# Shaping a minibinder against a YhcH/YjgK/YiaL family protein

The target is a YhcH/YjgK/YiaL family protein from Eubacteriales.

Target sequence: MISSSIYTNEDLGKYPEGIQKALEYLMSRDFTQMEPGTYAIDGKDIYAMVMDITTCASADKRPEIHKKYADVQFVAKGREMLGYAPDIGDLTVADGKEEGDIYFYDDVGDESFLIATKGCYNIFFPNDIHRPGCMVDHPGKVRKVVVKVSMDRV

Starting binder sequence: GREVSEEDARRVYELLRELSFEGFLEFNQNFPGFQFSMDSVYQLMKPAEEGDEEKFVEAFRKIASRQGITAEEAEEMIRKLREYVKANQ

Predicted complex (target, then binder):
Amino acid sequence: MISSSIYTNEDLGKYPEGIQKALEYLMSRDFTQMEPGTYAIDGKDIYAMVMDITTCASADKRPEIHKKYADVQFVAKGREMLGYAPDIGDLTVADGKEEGDIYFYDDVGDESFLIATKGCYNIFFPNDIHRPGCMVDHPGKVRKVVVKVSMDRV
Amino acid sequence: GREVSEEDARRVYELLRELSFEGFLEFNQNFPGFQFSMDSVYQLMKPAEEGDEEKFVEAFRKIASRQGITAEEAEEMIRKLREYVKANQ
């Protein structure tokens, strides 16, 4: 996984082509001025989901993983806490839906938590178990953008 | 605002019974009022696909409460969801 910010002024050319394209898209728009919805970046290979969510306690969120797409999770407004644990093959998938490219765990053991605010992005690859939508200290509204990048472009 | 009623949750259940997982995911992503998280979409679609109305009603009302979704917002979602289901028949 990679955790950074669009405000670091870092050279994006070092990222895989699909990730670079996702980050360039995130830098090119004010997402607080857009309607929630799904926006194509490059066909079905790269697309953005603009969402308004309300955070809740981490105990009420399920850790999840994706197999076909990487996630670039970006905060446009508000605060979100994200759980993370690497998939090292010692856990059993509790539930999932292949047609949604989503698989859940009940418990992930040693979990790290990251606070994401405006401009923060977190990149989760298929081996990165993540728990999105967690509150920092109380429930709050978050405008977030999730860019899905096909692993064929990573 | 007032809480989501059991009756409204049952109306959502009946509409979701007519959709695939992908159909509700698409609706959720494009509904202008609010969006459920992916784990919430899954928590709702599983009992809907299984035909477990009681489990669905409990889950929907719990998730709606945690997100601060009012009865008014749920009623608007039901109207739009009904239109979506009809358009995809």
């Amino acid at each position: 996984m990679i955790s950074s910010s669009i405000y670091t002024n870092e050279d994006l050319g070092k990222y895989p082509e699909g990730i670079q394209k996702a980050l360039e898209y995130l830098m090119s728009r004010d997402f607080t001025q857009m309607e929630p919805g799904t926006y194509a970046i490059d066909g079905k290979d790269i697309y953005a989901m603009v969402m308004d969510i309300t955070t809740c306690a981490s105990a009420d969120k399920r850790p999840e993983i994706h197999k076909k797409y990487a996630d670039v999770q970006f905060v446009a407004k508000g605060r979100e806490m994200l759980g993370y644990a690497p998939d090292i093959g010692d856990l059993t998938v509790a539930d999932g839906k292949e047609e949604g490219d989503i698989y859940f765990y009940d418990d992930v053991g040693d979990e790290s938590f990251l606070i994401a605010t405006k401009g923060c992005y977190n990149i989760f690859f298929p081996n990165d178990i993540h728990r999105p939508g967690c509150m920092v200290d109380h429930p709050g509204k978050v405008r977030k953008v999730v860019v899905k990048v096909s692993m064929d472009r990573v | 605002g007032r809480e989501v009623s059991e009756e409204d949750a049952r109306r959502v259940y009946e509409l979701l019974r007519e959709l695939s997982f992908e159909g509700f995911l698409e609706f959720n992503q494009n509904f202008p009022g609010f969006q459920f998280s992916m784990d919430s979409v899954y928590q709702l679609m599983k009992p809907a696909e299984e035909g477990d109305e009681e489990k669905f009603v409990e889950a929907f009302r719990k998730i709606a409460s945690r997100q601060g979704i009012t009865a008014e917002e749920a009623e608007e979602m039901i109207r739009k969801l009904r239109e979506y289901v009809k358009a995809n028949q």

Every structure and every change in binding here comes from prediction, not measurement.

## The binder's loop and its flanking helices

With the starting design as the template, what follows from tyrosine in place of Gln35 and glycine in place of Tyr42? Gln35, in the loop, touches target Met51 and hydrogen-bonds to the Asp52 backbone. Tyr42, on helix 3, hydrogen-bonds to target Asp95 and lies against Gly96, Lys97 and Phe104.

Result: The mutant underperforms badly in silico, with no reliable pose. Losing the ring at 42 may remove important packing.

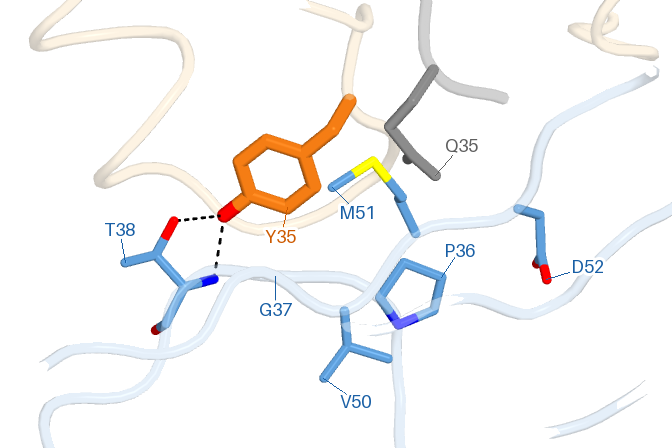
Tyrosine in place of Gln35 near target Met51 and Asp52, with the old side chain gray, the new one orange and target residues blue. These views use one predicted model apiece and draw its polar contacts as dashes; the discussion ignores those that don't recur across predictions.

What about glycine in place of Phe34 and phenylalanine in place of Asp39? The loop's Phe34 grazes target Asp52, while Asp39, on helix 3, salt-bridges target Lys61 and contacts Arg62 and Phe104.

Result: The calculation strongly disfavors the pair and cannot place the binder with confidence. A looser loop or lost polar bonds could be responsible.

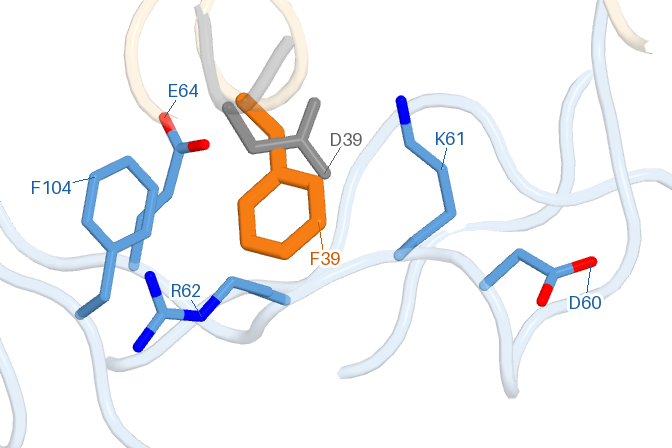
Phenylalanine in place of Asp39, overlaid on the template's pose, near target Lys61, Arg62 and Phe104.

How does the binder fare with lysine in place of Gln35 and asparagine in place of Gln67, a helix 4 residue that brushes target Thr54?

Result: Binding is predicted to weaken greatly, and no clear pose emerges. Lysine's charge may sit poorly beside target Met51.

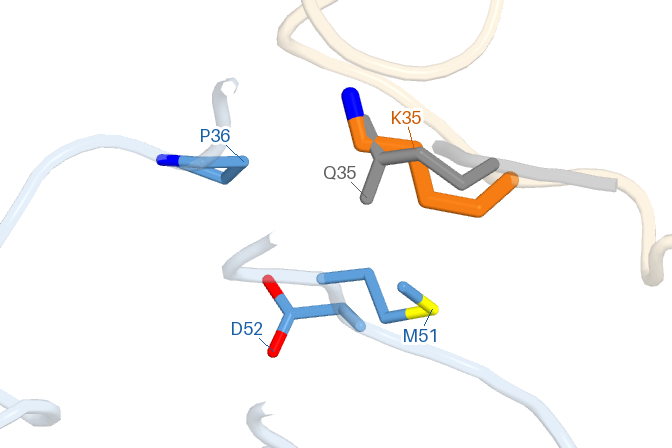
Lysine in place of Gln35, near target Pro36, Met51 and Asp52.

What happens with tyrosine in place of Phe21 and glutamine in place of Asp39? Phe21, on helix 2, rests on target Lys97 and Gly100, and Asp39 pairs with target Lys61.

Result: This mutant far outperforms the template in silico and replaces it. The binder shifts, with Tyr21 against target Lys97 and Glu99, and Gln39 hydrogen-bonding to target Glu64 and the Arg62 backbone. A neutral amide may suit that acidic neighbor, but neither edit is tested alone.

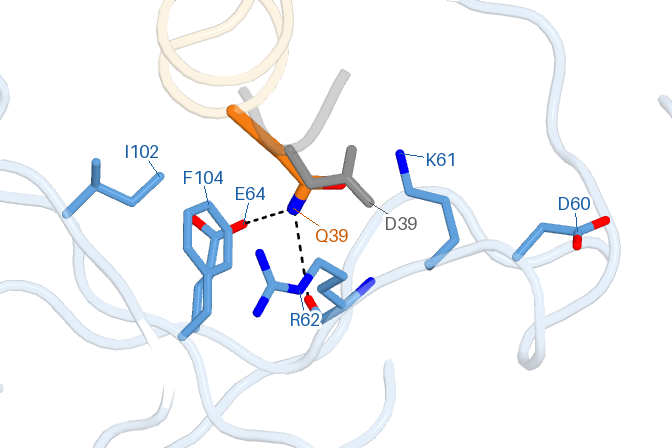
Glutamine in place of Asp39, near target Arg62, Glu64 and Phe104.

Now what of aspartate in place of Gln39, with leucine in place of Gln29, which touches target Thr38 from helix 2?

Result: Predicted binding hardly changes, and the template stays. In a shifted pose, Asp39 regains target Lys61, and Leu29 meets target Met49 and Met51. These contacts may offset the lost hydrogen bonds.

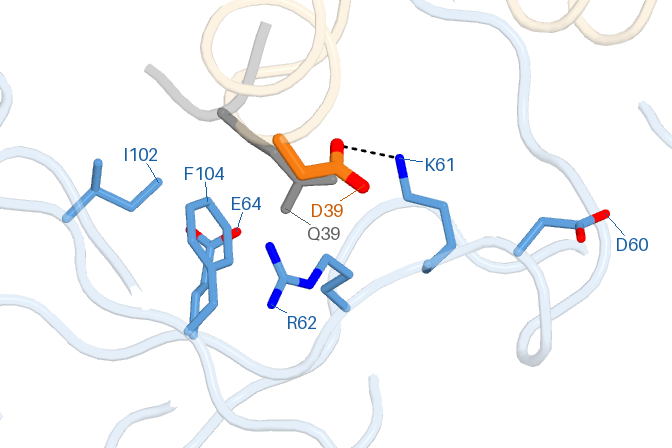
Aspartate in place of Gln39, near target Lys61 and Phe104.

What comes of threonine in place of Tyr21 and asparagine in place of Gln35? Tyr21 covers target Lys97 and Glu99, while Gln35 now hydrogen-bonds to target Thr38 and touches Gly37, Met49 and Met51.

Result: The edits are predicted to destabilize the complex severely, leaving its geometry uncertain. The shorter side chains may not reach their partners.

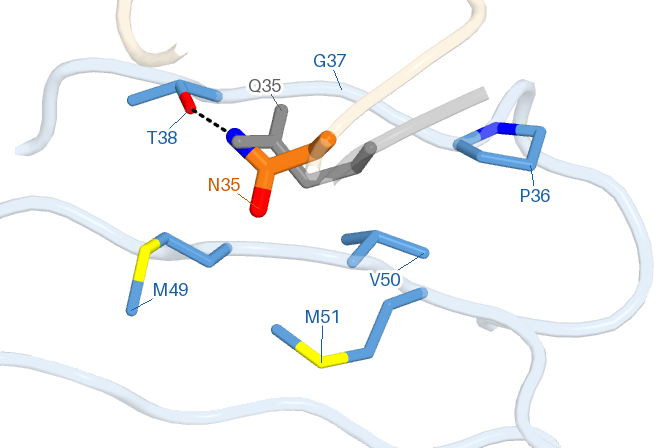
Asparagine in place of Gln35, near target Thr38, Met49 and Met51.

## Around target Lys148 and Gly100

What is the effect of methionine in place of Leu25 and glutamate in place of Met38? Leu25, on helix 2, skims target Glu99 and Gly100, and Met38, on helix 3, leans on target Met49.

Result: The calculation favors this mutant, which becomes the template. Met25 settles against target Gly100. Glu38 keeps the contact with target Met49 and salt-bridges Lys148, though the target's acidic Glu64 and Asp71 lie close. The bridge and added packing plausibly outweigh that repulsion.

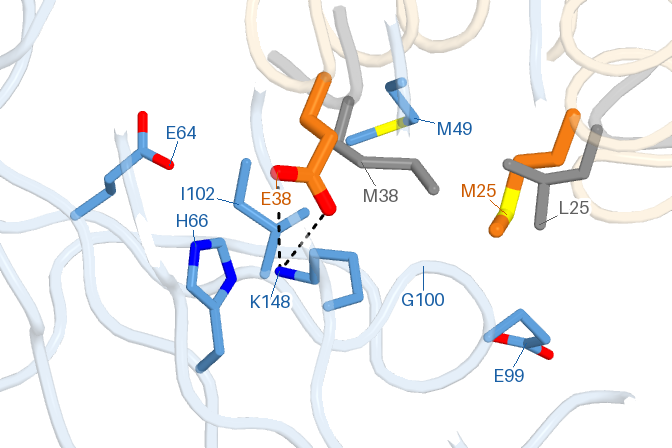
Glutamate in place of Met38 and methionine in place of Leu25, near target Met49, Gly100 and Lys148.

And aspartate in place of Tyr21, with leucine in place of Gln29? The ring now spans target Lys97, Glu99 and Gly100, and Gln29 contacts target Thr38.

Result: The mutant is heavily disfavored by the calculation. Leu29 still touches target Thr38, and Asp21 salt-bridges target Lys97 but sits near Glu99. Repulsion and lost ring packing probably cost more than the bridge repays.

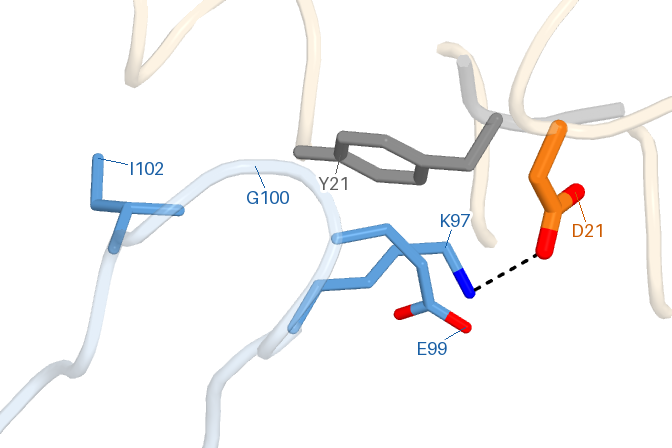
Aspartate in place of Tyr21, near target Lys97 and Glu99.

What follows from lysine in place of Glu38 and threonine in place of Arg66? Glu38 pairs with target Lys148, and Arg66, on helix 4, with target Asp60.

Result: Binding is predicted to weaken sharply. Lys38 hydrogen-bonds to target Tyr47 and Thr66 contacts target Thr54, but both salt bridges vanish, a likely cause.

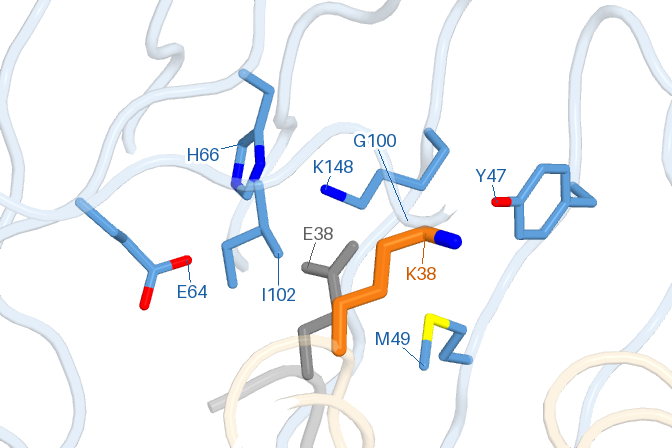
Lysine in place of Glu38, near target Tyr47 and Lys148.

How about leucine in place of Ala9 and phenylalanine in place of Tyr21? Ala9, on helix 1, has no lasting target contact, whereas Tyr21 touches target Lys97, Glu99 and Gly100.

Result: The mutant comes out about level in silico and is not kept. Leu9 stays off the interface and Phe21 retains the ring's contacts, so the hydroxyl seems dispensable here.

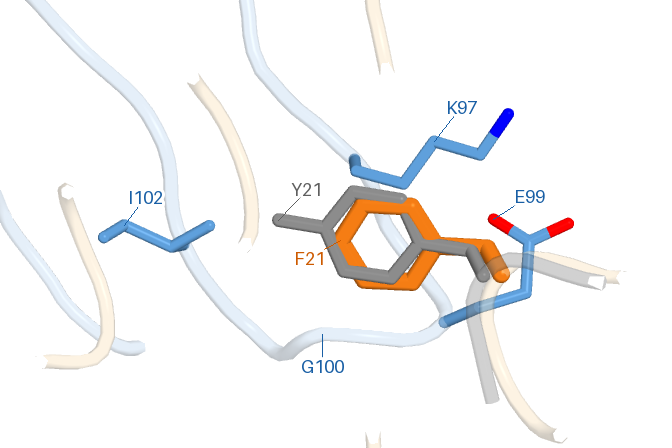
Phenylalanine in place of Tyr21, near target Lys97, Glu99 and Gly100.

## Around target Arg62 and Thr38

What happens with glutamate in place of Phe34 and leucine in place of Gln39? Phe34 just reaches target Pro36, and Gln39 hydrogen-bonds to target Glu64 and the Arg62 backbone.

Result: The calculation shows no real preference, so the template stands. Glu34 finds no steady partner, while Leu39 nestles against target Lys61, Arg62 and Phe104. Packing may substitute for hydrogen bonds.

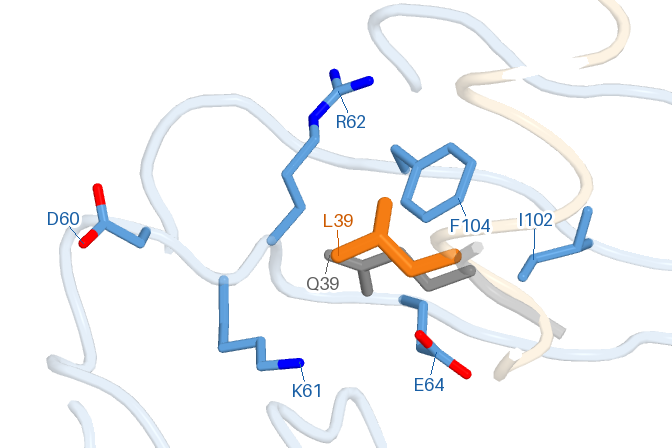
Leucine in place of Gln39, near target Lys61, Arg62 and Phe104.

What of alanine in place of Gln29 and isoleucine in place of Gly33? Gln29 contacts target Thr38, and the loop backbone at Gly33 hydrogen-bonds to target Glu35.

Result: The pair is predicted to strengthen binding and joins the template. Ala29 lies against target Thr38, hydrogen-bonded backbone to backbone, while Ile33 has no steady contact. Binder Gln67 gains packing with target Thr54, but other contacts go, so the reason is unclear.

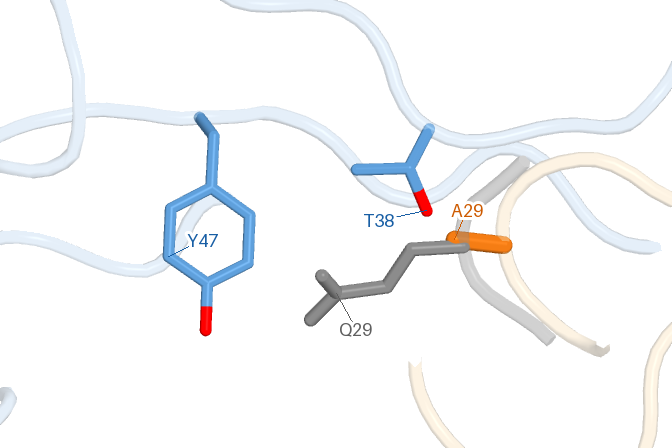
Alanine in place of Gln29, near target Thr38 and Tyr47.

## Binder helices 3 and 4 and their neighbors

What comes of isoleucine in place of Tyr42 and methionine in place of Arg66? Tyr42 hydrogen-bonds to target Asp95, and Arg66 salt-bridges target Asp60.

Result: The mutant underperforms by a wide margin in silico. Ile42 touches target Lys97, Ile102 and Phe104, and Met66 touches target Asp60. Nonpolar packing apparently cannot replace the bonds to these aspartates.

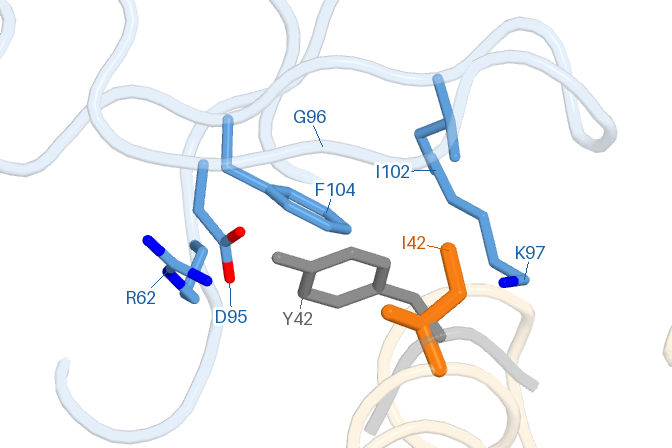
Isoleucine in place of Tyr42, near target Asp95, Lys97 and Phe104.

How does the binder respond to phenylalanine in place of Tyr21, beside target Lys97, and glutamine in place of Glu38, the partner of target Lys148?

Result: The calculation disfavors it. Phe21 preserves the ring's contacts, and Gln38 hydrogen-bonds to target Lys148 and the Gly100 backbone. Since Phe21 appears tolerated in an earlier mutant, the missing salt bridge is the likelier cause.

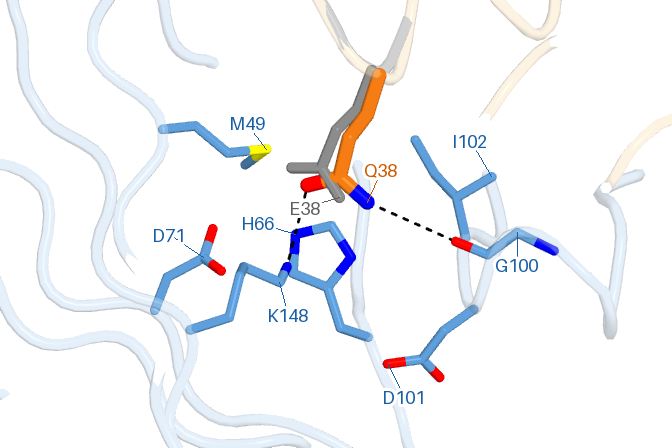
Glutamine in place of Glu38, near target Gly100 and Lys148.

What about leucine in place of Tyr42 and histidine in place of Gln67? The old residues hydrogen-bond to target Asp95 and the target Thr54 backbone, respectively.

Result: The complex is predicted to be greatly destabilized, with no dependable pose. Leucine lacks both ring and hydroxyl, though histidine may also contribute.

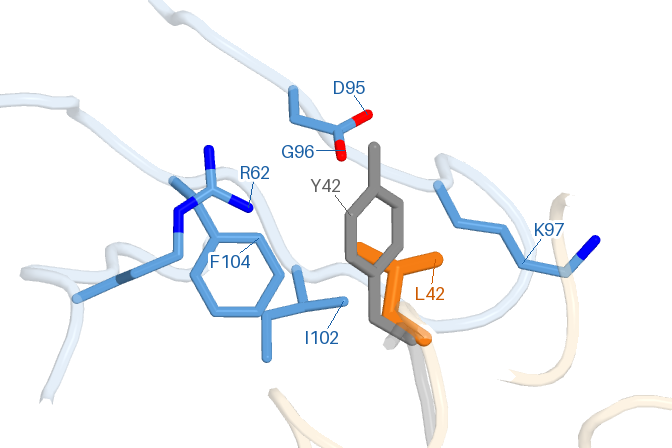
Leucine in place of Tyr42, near target Asp95, Lys97 and Phe104.

And tryptophan in place of Glu38, with asparagine in place of Tyr42, the residues bonded to target Lys148 and Asp95?

Result: Predicted binding is far weaker, and the pose is again unresolved. Tryptophan may crowd its site while asparagine underfills the other.

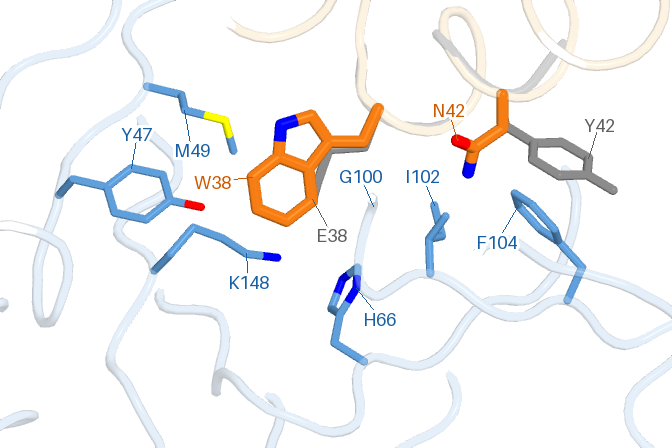
Tryptophan in place of Glu38 and asparagine in place of Tyr42, overlaid on the template's pose, near target Met49, Phe104 and Lys148.

What happens when phenylalanine in place of Tyr21 accompanies aspartate in place of Glu38, which reaches target Met49 and Lys148?

Result: The calculation strongly disfavors this mutant. Asp38 keeps the salt bridge but loses target Met49, Phe21 misses target Glu99, and binder Arg66 parts from target Asp60. Length at 38 seems to matter alongside charge.

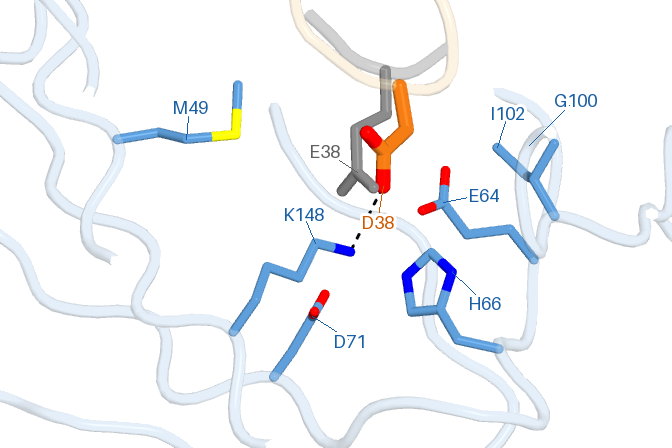
Aspartate in place of Glu38, near target Met49, Glu64 and Lys148.

What is the effect of glycine in place of Gln35 and asparagine in place of Arg66? Gln35 lies along target Pro36, Gly37 and Met51, and Arg66 pairs with target Asp60.

Result: The mutant underperforms in silico. Both new residues only graze the target, so lost packing and the lost salt bridge are plausible causes.

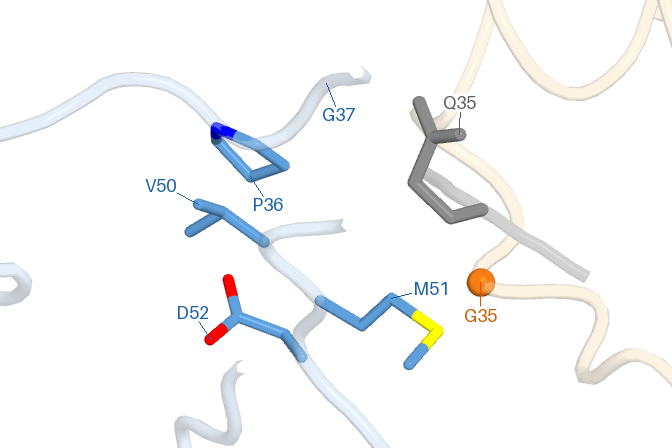
Glycine in place of Gln35, near target Pro36, Gly37 and Met51.

## The whole interface

The best design carries Tyr21, Met25, Ala29, Ile33, Glu38 and Gln39, and it far outperforms the start in silico.

Final binder sequence: GREVSEEDARRVYELLRELSYEGFMEFNANFPIFQFSEQSVYQLMKPAEEGDEEKFVEAFRKIASRQGITAEEAEEMIRKLREYVKANQ

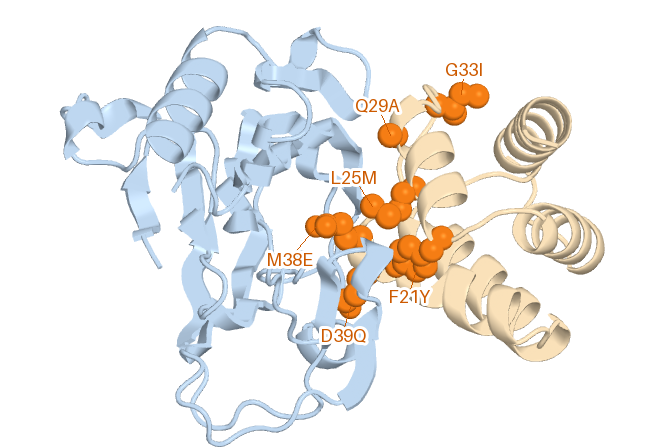
The final complex, with the target pale blue, the binder pale orange and side chains that differ from the start as orange spheres.

What does this target want? Because the edits come in pairs, each preference is an inference. On binder helix 3, the predictions favor tyrosine at 42, bonding to target Asp95 and covering Phe104, and glutamate at 38, long enough to reach both target Met49 and Lys148. Position 39 is more permissive, accepting glutamine or leucine. Binder Lys46 and Glu49, never varied, salt-bridge target Asp95 and Lys97.

Elsewhere on the binder, the predictions favor an aromatic ring at 21, glutamine at 35 and arginine at 66 facing target Asp60, with Met25, Ala29 and Gln67 adding contacts. They argue against small or acidic residues at 21, replacing Tyr42 or Gln35, removing the charge at 66, and shortening, neutralizing or reversing the acid at 38.